The target was a bacterial protein containing a nitroreductase domain. The site lay across a group of helices and their connecting loops, and the binder was a nanobody, with three binding loops (CDR1, CDR2 and CDR3) on a supporting framework. None of these nanobodies was made or assayed, so all structures and outcomes are predictions.

Target sequence: MNVWDAIETRKSYRVFKKDPVPKNLIKRILTAGGKAPSSANMQPWEFVVVAGQKRDELSQMMLKSFIGQKKGYDILGKNSFFPQELLDRRKKFFEDVFKKLSEHNESPMKYVMEGSLRFYDAPIMILVFIDKRIAKRFLFDIGASVQNVVLAAQSEGLGSHLLGLVLKYQETAKKMLQVPEEKEMVIGMCLGYPDMDNPINDFTPGRADLNQFVKWIGI

Starting nanobody: QVQLVESGGRLVQTGGSLRLSCAASGDTDDIVDVGWFRQAPGKEREFVAAIDWVYGFTYYADSVAGRFTISRDNAKNTVALQMNSLKPEDTAIYYCAASGWKSGTIKFAYWGQGTQVTVSS

Predicted starting complex, target first:
């Protein structure tokens, strides 16, 4: 698969097969993450790969903690300022994905929130860290590395999903996985073979037209 | 443990309007999503419209988009379905359904008994 095919076909999957992912394949896609550019070549990304019983234990602890809290989390920043155009994109996205889930008798908000903490039952959990003492601008370097991993996975027939709700439970994760306290979780990710026979995975979100996010100067 | 009671189903003429209501009681703090489903004779139950309790996003089946509007009254724990421009193919039993954080399933777990909507030619 060439890079353009990986970019065009990459999406966030919500149903995964139980089939294990070979460790050598995981090594290959994480090597792609290590080839990302970074400021002064400092390579600030750190990946923790979790599988098997430890993956299941951590997911269950996160889910149990989430369900034990009464009300849903505001992970999208209900009280945060966002320009209206971004809120409209968010509204459209959730309306479309929730319609898809409801057509298959799933409870959409519950599916997305609990699914995130179960890592959508994918066999591989990946937690991405940075030293919290590093300047915030280096989060761009983490993003570049993570996107390389995502595209490399797509090119190998794997699927992934980047997960934000997991960050609420990073202290539990760090203790269980013996990650030092100075490391801050940036994003969670699930990895596995997507179940393409499940129609929930047929969803592809829309994208803004080029003229909505590009301004041309001198060209 | 959430109980749902629908009301408002009746006979209307093609092109008419109708408002359905769903009253929720019991452990209403546990509610996550509330939706309307319908089942015509001899057909499988299908999704119509829903609203989430976290952000209030509303979403609709293609067959009803632009004609039906779902809304929530938080103070009364009720959900309404405003049905405009009704067609004979909208004839069905309409069910209110809800999910809960503690229900043990990711499906809509709580169902009302249904209310009949009949749209005549």

Residues are numbered sequentially along each chain, not by an antibody scheme. In the starting model, CDR1 and CDR3 gathered around the target's stretch from Glu106 to Tyr111, where a loop ran into a helix. CDR2 reached the target's helix around Phe98 and its loop around Leu76. Each candidate was built from the best design so far, called the reference, and compared with it. The starting nanobody was the first reference.

The first candidate combined W101L and T105W in CDR3, and its predicted affinity was lower. The binder's Trp101 had rested against target Phe66, Lys110 and Met113, whereas the smaller leucine reached only Phe66. Tryptophan at position 105 merely grazed the surface, and that position's backbone hydrogen bond to target Lys110 disappeared. Either loss could have mattered.

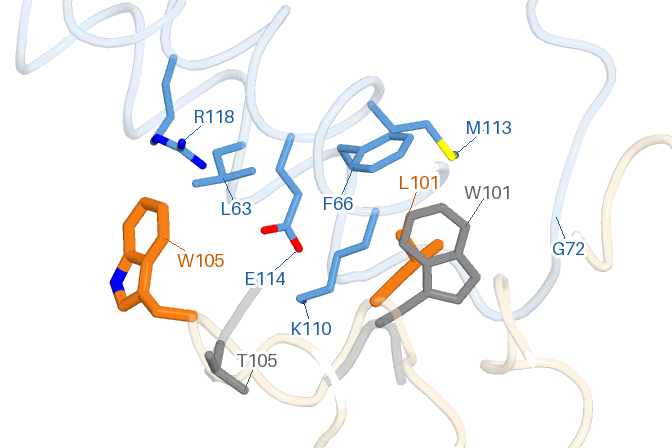
W101L and T105W near target Phe66, Lys110 and Met113, with old side chains in gray, new ones in orange and target residues in blue. These views use one predicted model apiece and draw its polar contacts as dashes; the text goes by what most predictions agree on, which may be fewer bonds.

Next came F57L and T58N in CDR2 with W101E and K107W in CDR3, a set predicted to be very harmful. The model could not place this binder reliably, leaving only the old contacts to reason from. The changes removed aromatic rings from beside target Phe94, Phe98 and Phe66, along with the binder lysine that formed a salt bridge to target Glu106.

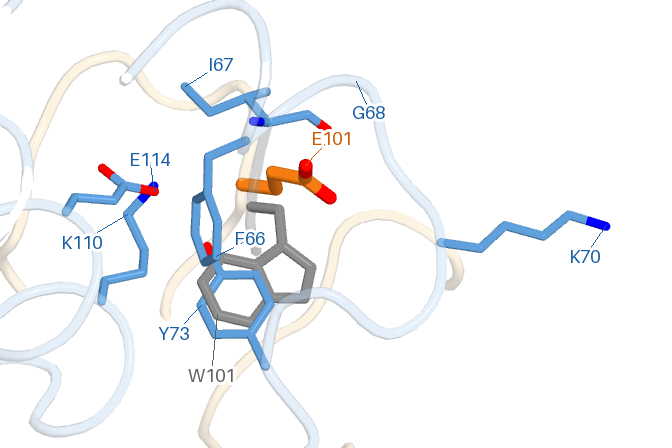
W101E with target Phe66, Tyr73 and Lys110.

With V32D and D33Y in CDR1, D52I in CDR2 and S99T in CDR3, the nanobody was far less likely to bind, by the model. No trustworthy complex emerged. The binder's Asp33 had hydrogen-bonded to target Ser107 and the backbone of Met109. A carboxylate suits the exposed backbone amides at the start of a helix, so losing it was one plausible cause.

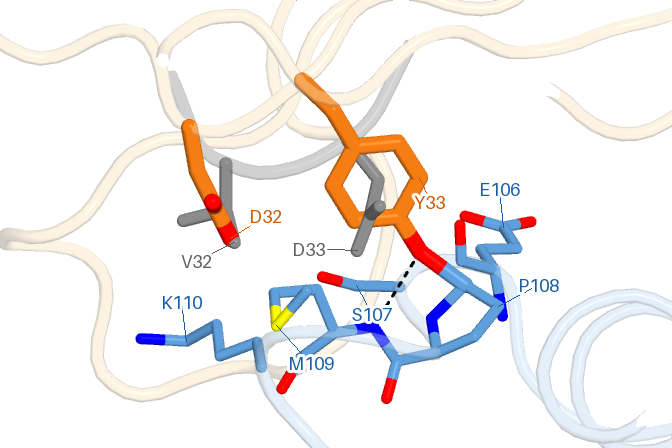
D33Y and V32D beside target Ser107, Pro108, Met109 and Lys110.

Combining D52W in CDR2 with G100V, S103A and I106F in CDR3 lowered predicted affinity. The new tryptophan lay against target Ile75, Leu76 and Met109, and the phenylalanine spread toward target Glu114 and Arg118. However, the binder's Val54 and Tyr55 left target Met109, and Tyr55 lost its hydrogen bond to target Asp74. The added bulk may have displaced well-seated neighbours.

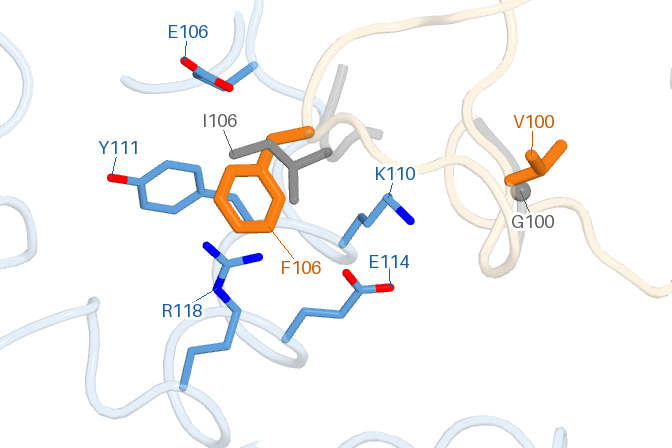
I106F and G100V near target Lys110, Tyr111, Glu114 and Arg118.

Spanning all three loops, D29G, Y55F, G100A and F108L were together predicted to be strongly harmful. The binder's placement became uncertain. Its Tyr55 had hydrogen-bonded to target Asp74 and the backbone of Ile75 and Leu76, which phenylalanine, lacking the hydroxyl, cannot do. The binder also gave up the ring lying over target Pro108, so the cause remained open.

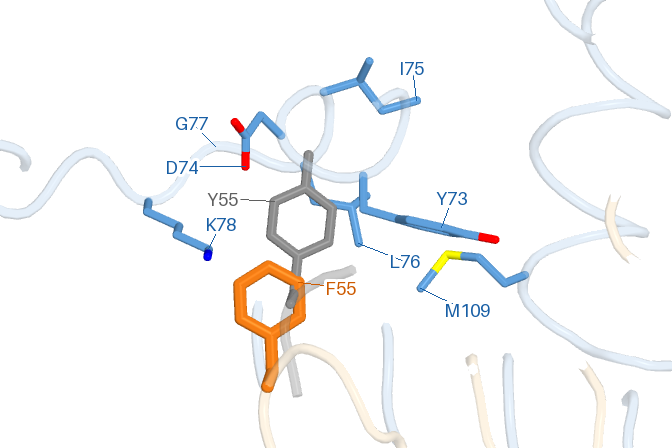
Y55F beside target Asp74, Ile75, Leu76 and Met109.

The single CDR1 change V32W made binding less likely, by the model. Valine had nestled against target Met109 and Lys110, and tryptophan additionally reached Phe66, Lys71 and Met113. New hydrogen bonds formed nearby, but the binder's Asp33 and Asp52 lost packing against target Met109, and Asp52 also left target Phe98. Gains at the edge apparently did not repay disruption at the centre.

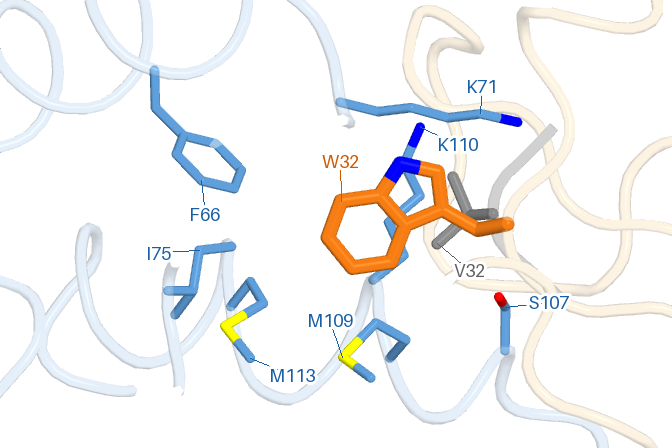
V32W among target Phe66, Lys71, Met109, Lys110 and Met113.

At the same position, V32Y also gave lower predicted affinity. Tyrosine found no new partners, while the binder lost packing from Asp33 to target Met109 and from Trp101 to target Lys110. Together, these two candidates suggested that a large ring here crowded its neighbours.

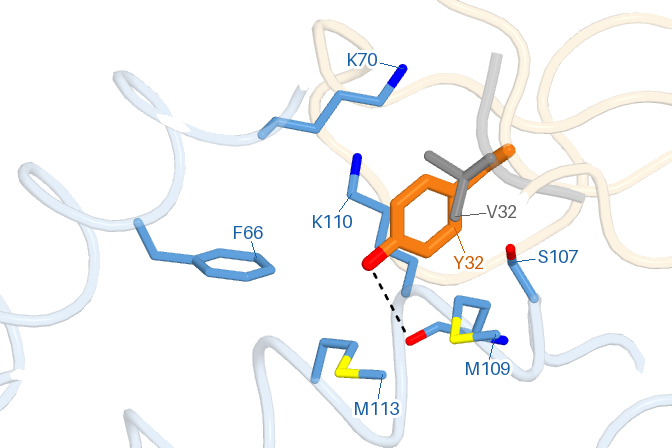
V32Y near target Phe66, Met109 and Lys110.

In CDR2, Y55L with Y59R was predicted to be harmful. Leucine lost the tyrosine's hydrogen bonds to the target loop and made only glancing contact. Arginine kept most of the packing at position 59 but no longer lay against target Glu95, and formed no salt bridge with it despite their opposite charges. The binder's Asp33 and Asp52 also lost packing.

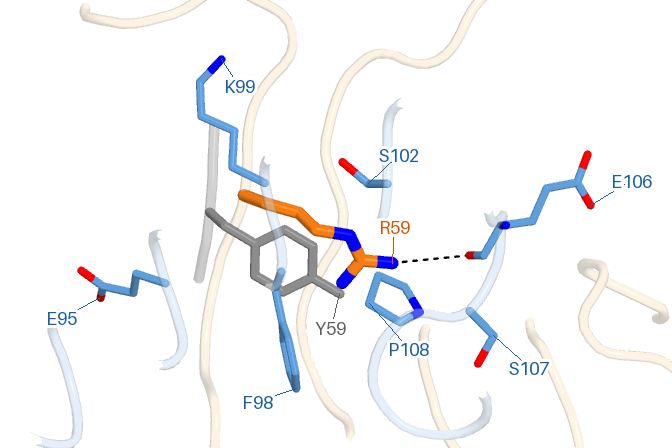
Y59R alongside target Glu95, Phe98, Lys99 and Ser102.

On its own, S103A in CDR3 was predicted to be harmless, with no clear benefit either. Removing the serine hydroxyl ended a hydrogen bond to target Lys110. Bonds to a flexible surface lysine are often worth little because water can replace them, which may have applied here. The reference stayed as it was.

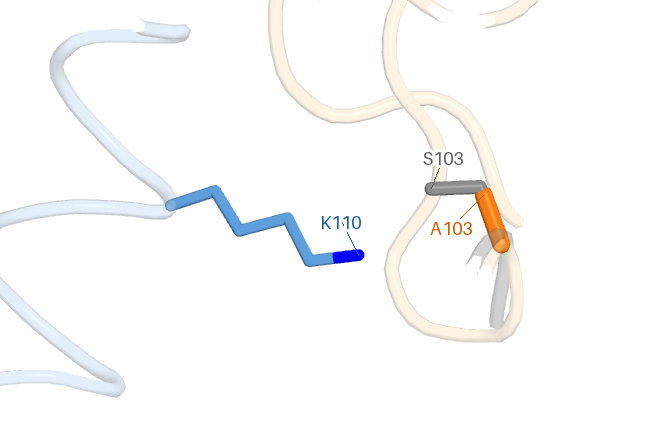
S103A next to target Lys110.

For V54I in CDR2 with W101Y, I106G and K107D in CDR3, predicted affinity was much lower. There was no dependable structure to inspect. Glycine removed the side chain that had leaned on target Tyr111, and aspartate reversed the charge facing target Glu106. Both were plausible liabilities, as was the smaller ring at position 101.

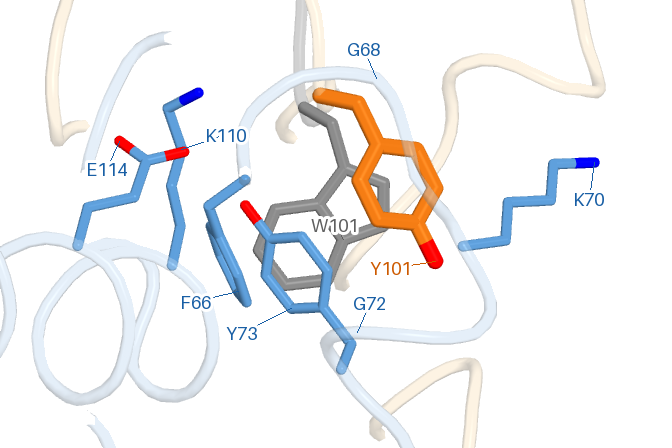
W101Y with target Phe66, Tyr73 and Lys110.

Pairing T58R in CDR2 with F108Y in CDR3 was predicted to be helpful. The new tyrosine preserved the ring's packing along target Glu106, Ser107 and Pro108 and added a hydrogen bond to target Ser102, which the binder's Tyr59 stopped touching. Arginine, like threonine before it, only brushed target Glu95. The new bond was a possible explanation, but neither change was tried alone. Both entered the reference.

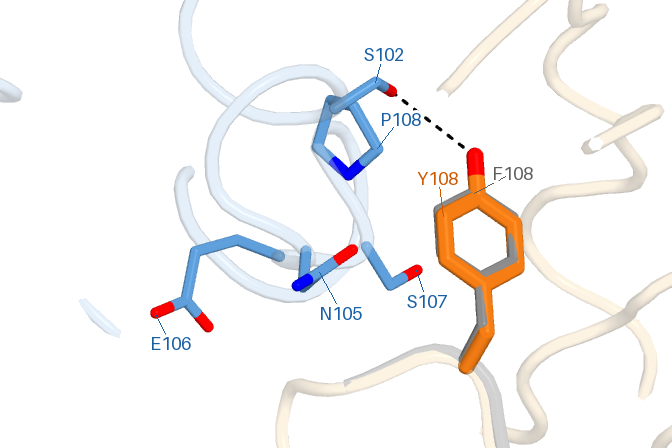
F108Y near target Ser102, Glu106, Ser107 and Pro108.

G104Q in CDR3 left predicted affinity about the same. The glycine had been only marginally in touch with target Lys110, and glutamine found no lasting partner, so it probably faced solvent. Neighbouring contacts shifted a little, and the change was not kept.

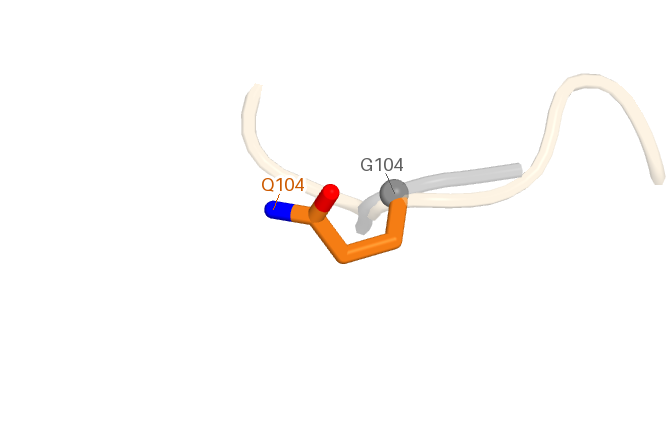
G104Q, with no target residue near enough to be drawn.

V32F in CDR1 with R58P in CDR2 made the nanobody much less likely to bind, by the model, which settled on no reliable arrangement. Phenylalanine again put a ring where valine had fitted against target Met109 and Lys110. Proline, which restricts the backbone and removes its amide hydrogen, may also have distorted CDR2.

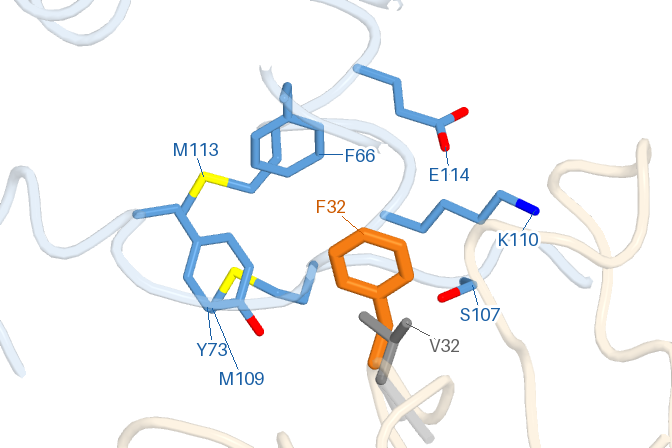
V32F among target Phe66, Met109, Lys110 and Met113.

Another candidate carried R58N and Y59I in CDR2 with W101D and K107L in CDR3, and predicted affinity fell. Isoleucine held target Phe98 and Lys99 but lost Glu95 and Pro108. Aspartate traded the tryptophan's nonpolar partners, target Phe66 and Met113, for Gly68 and Tyr73. Leucine still touched target Glu106 but could not pair with its charge. New backbone hydrogen bonds to target Glu95 and Lys70 apparently did not compensate.

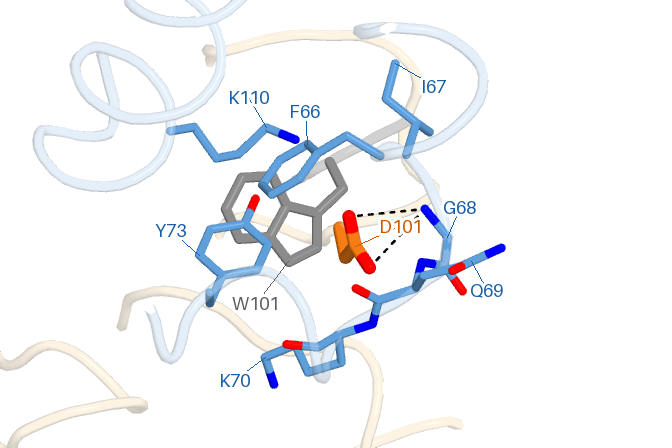
W101D near target Phe66, Gly68, Tyr73 and Lys110.

The model predicted D52F, V54P and F57V in CDR2, together with Y108N in CDR3, to be severely harmful. It offered no credible binding geometry. The set removed rings that had covered target Phe94 and Pro108 and put a proline next to the binder's Tyr55, so lost packing and an altered loop shape were both possible causes.

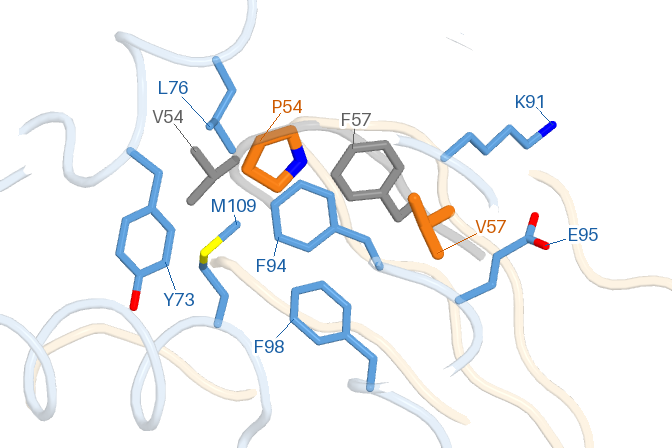
F57V and V54P with target Leu76, Phe94, Phe98 and Met109.

With I106T in CDR3, predicted affinity was higher. Threonine kept the isoleucine's backbone hydrogen bond with target Ser107 and its contact with Tyr111, and it hydrogen-bonded to target Glu106, which isoleucine had only leaned on. A similarly branched but polar side chain probably suited that acidic neighbour better. The gain came even though the binder's Tyr108 lost its bond to target Ser102 and its contact with Pro108, and framework Asp62 came near the like-charged target Glu103. This candidate became the reference.

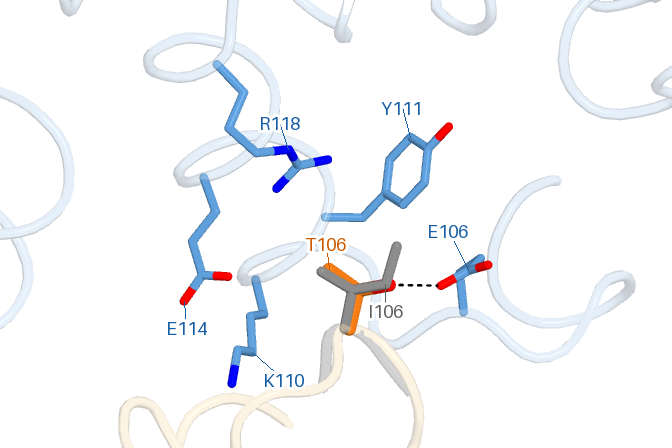
I106T beside target Glu106, Lys110 and Tyr111.

Y59W in CDR2 was predicted to be neutral. Tryptophan retained the tyrosine's packing on target Glu95, Phe98, Lys99 and Pro108, adding hydrogen bonds to target Ser102 and the Phe98 backbone. Meanwhile the binder's Asp33 and Asp52 lost packing, which may have cancelled the gain. The reference kept its tyrosine.

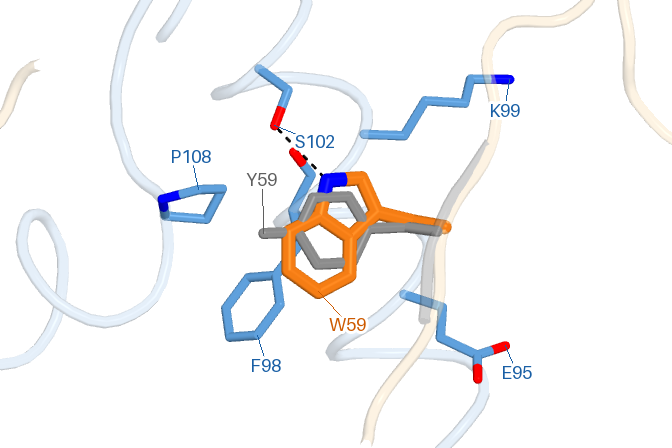
Y59W alongside target Glu95, Phe98, Lys99, Ser102 and Pro108.

D30P in CDR1, G56P and Y59W in CDR2, and Y108F in CDR3 together made binding more likely, by the model. Positions 30 and 56 had lacked stable contacts, but now Pro30 lay against target Tyr73 and Pro56 skimmed target Lys91 and Glu95. The binder's Trp59 made the same hydrogen bonds as before, this time without Asp33 losing its packing, and the restored Phe108 regained target Pro108. The binder's Phe57 reached target Met109 as Asp52 and Val54 withdrew, and Arg58 gained a backbone hydrogen bond to target Glu95. Since Y59W alone was neutral, the benefit presumably required at least one companion change, perhaps a proline stiffening its loop. All four were kept.

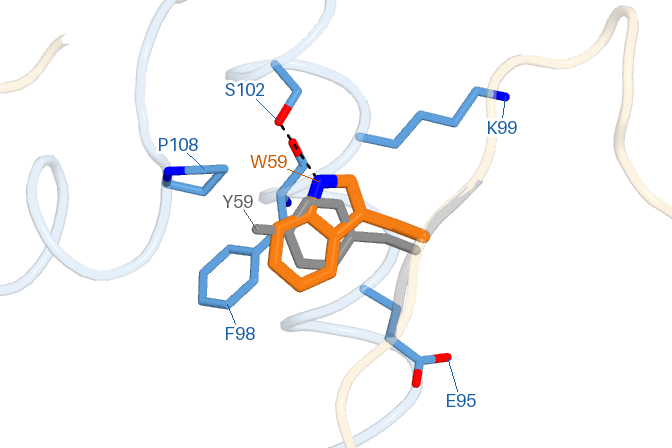
Y59W in this combination, with target Glu95, Phe98, Lys99, Ser102 and Pro108.

That candidate was the best overall, with a confidently modelled interface and far higher predicted affinity than the starting nanobody. It carried D30P, G56P, T58R, Y59W and I106T, position 108 having returned to phenylalanine.

Final nanobody: QVQLVESGGRLVQTGGSLRLSCAASGDTDPIVDVGWFRQAPGKEREFVAAIDWVYPFRWYADSVAGRFTISRDNAKNTVALQMNSLKPEDTAIYYCAASGWKSGTTKFAYWGQGTQVTVSS

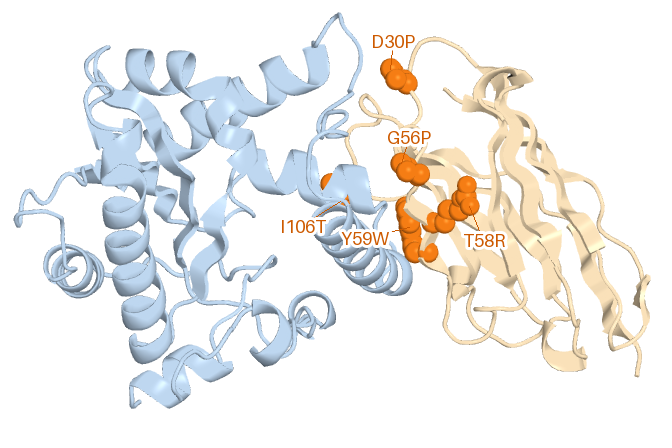
The whole final complex, with the target in pale blue, the binder in pale orange and side chains that differ from the start as orange spheres.

Overall, the predictions favored a close, partly polar fit around target Glu106 to Tyr111. The binder supplied it with a compact valine at 32, hydrogen-bonding Asp33 and Ser99, a positive charge at 107 and an aromatic ring at 108. Threonine at 106 was the only change predicted to help on its own. Around this centre, the model favored aromatic binder residues: Trp101 against target Phe66 and Met113, Phe57 and either tyrosine or tryptophan at 59 along the target's Phe98 helix, and Tyr55 bonded to the target's Asp74 loop. Most of these preferences were inferred from grouped changes and so were less certain.

The predictions argued against large rings at binder position 32 and against combinations that shrank the aromatic residues or removed the charge partner of target Glu106. Positions 103 and 104 tolerated the single changes tried. Proline appeared in a favored combination at the peripheral positions 30 and 56, but in strongly disfavored ones at 54 and 58. Extra bulk tended to bring no predicted benefit when it cost neighbouring residues their packing on target Met109.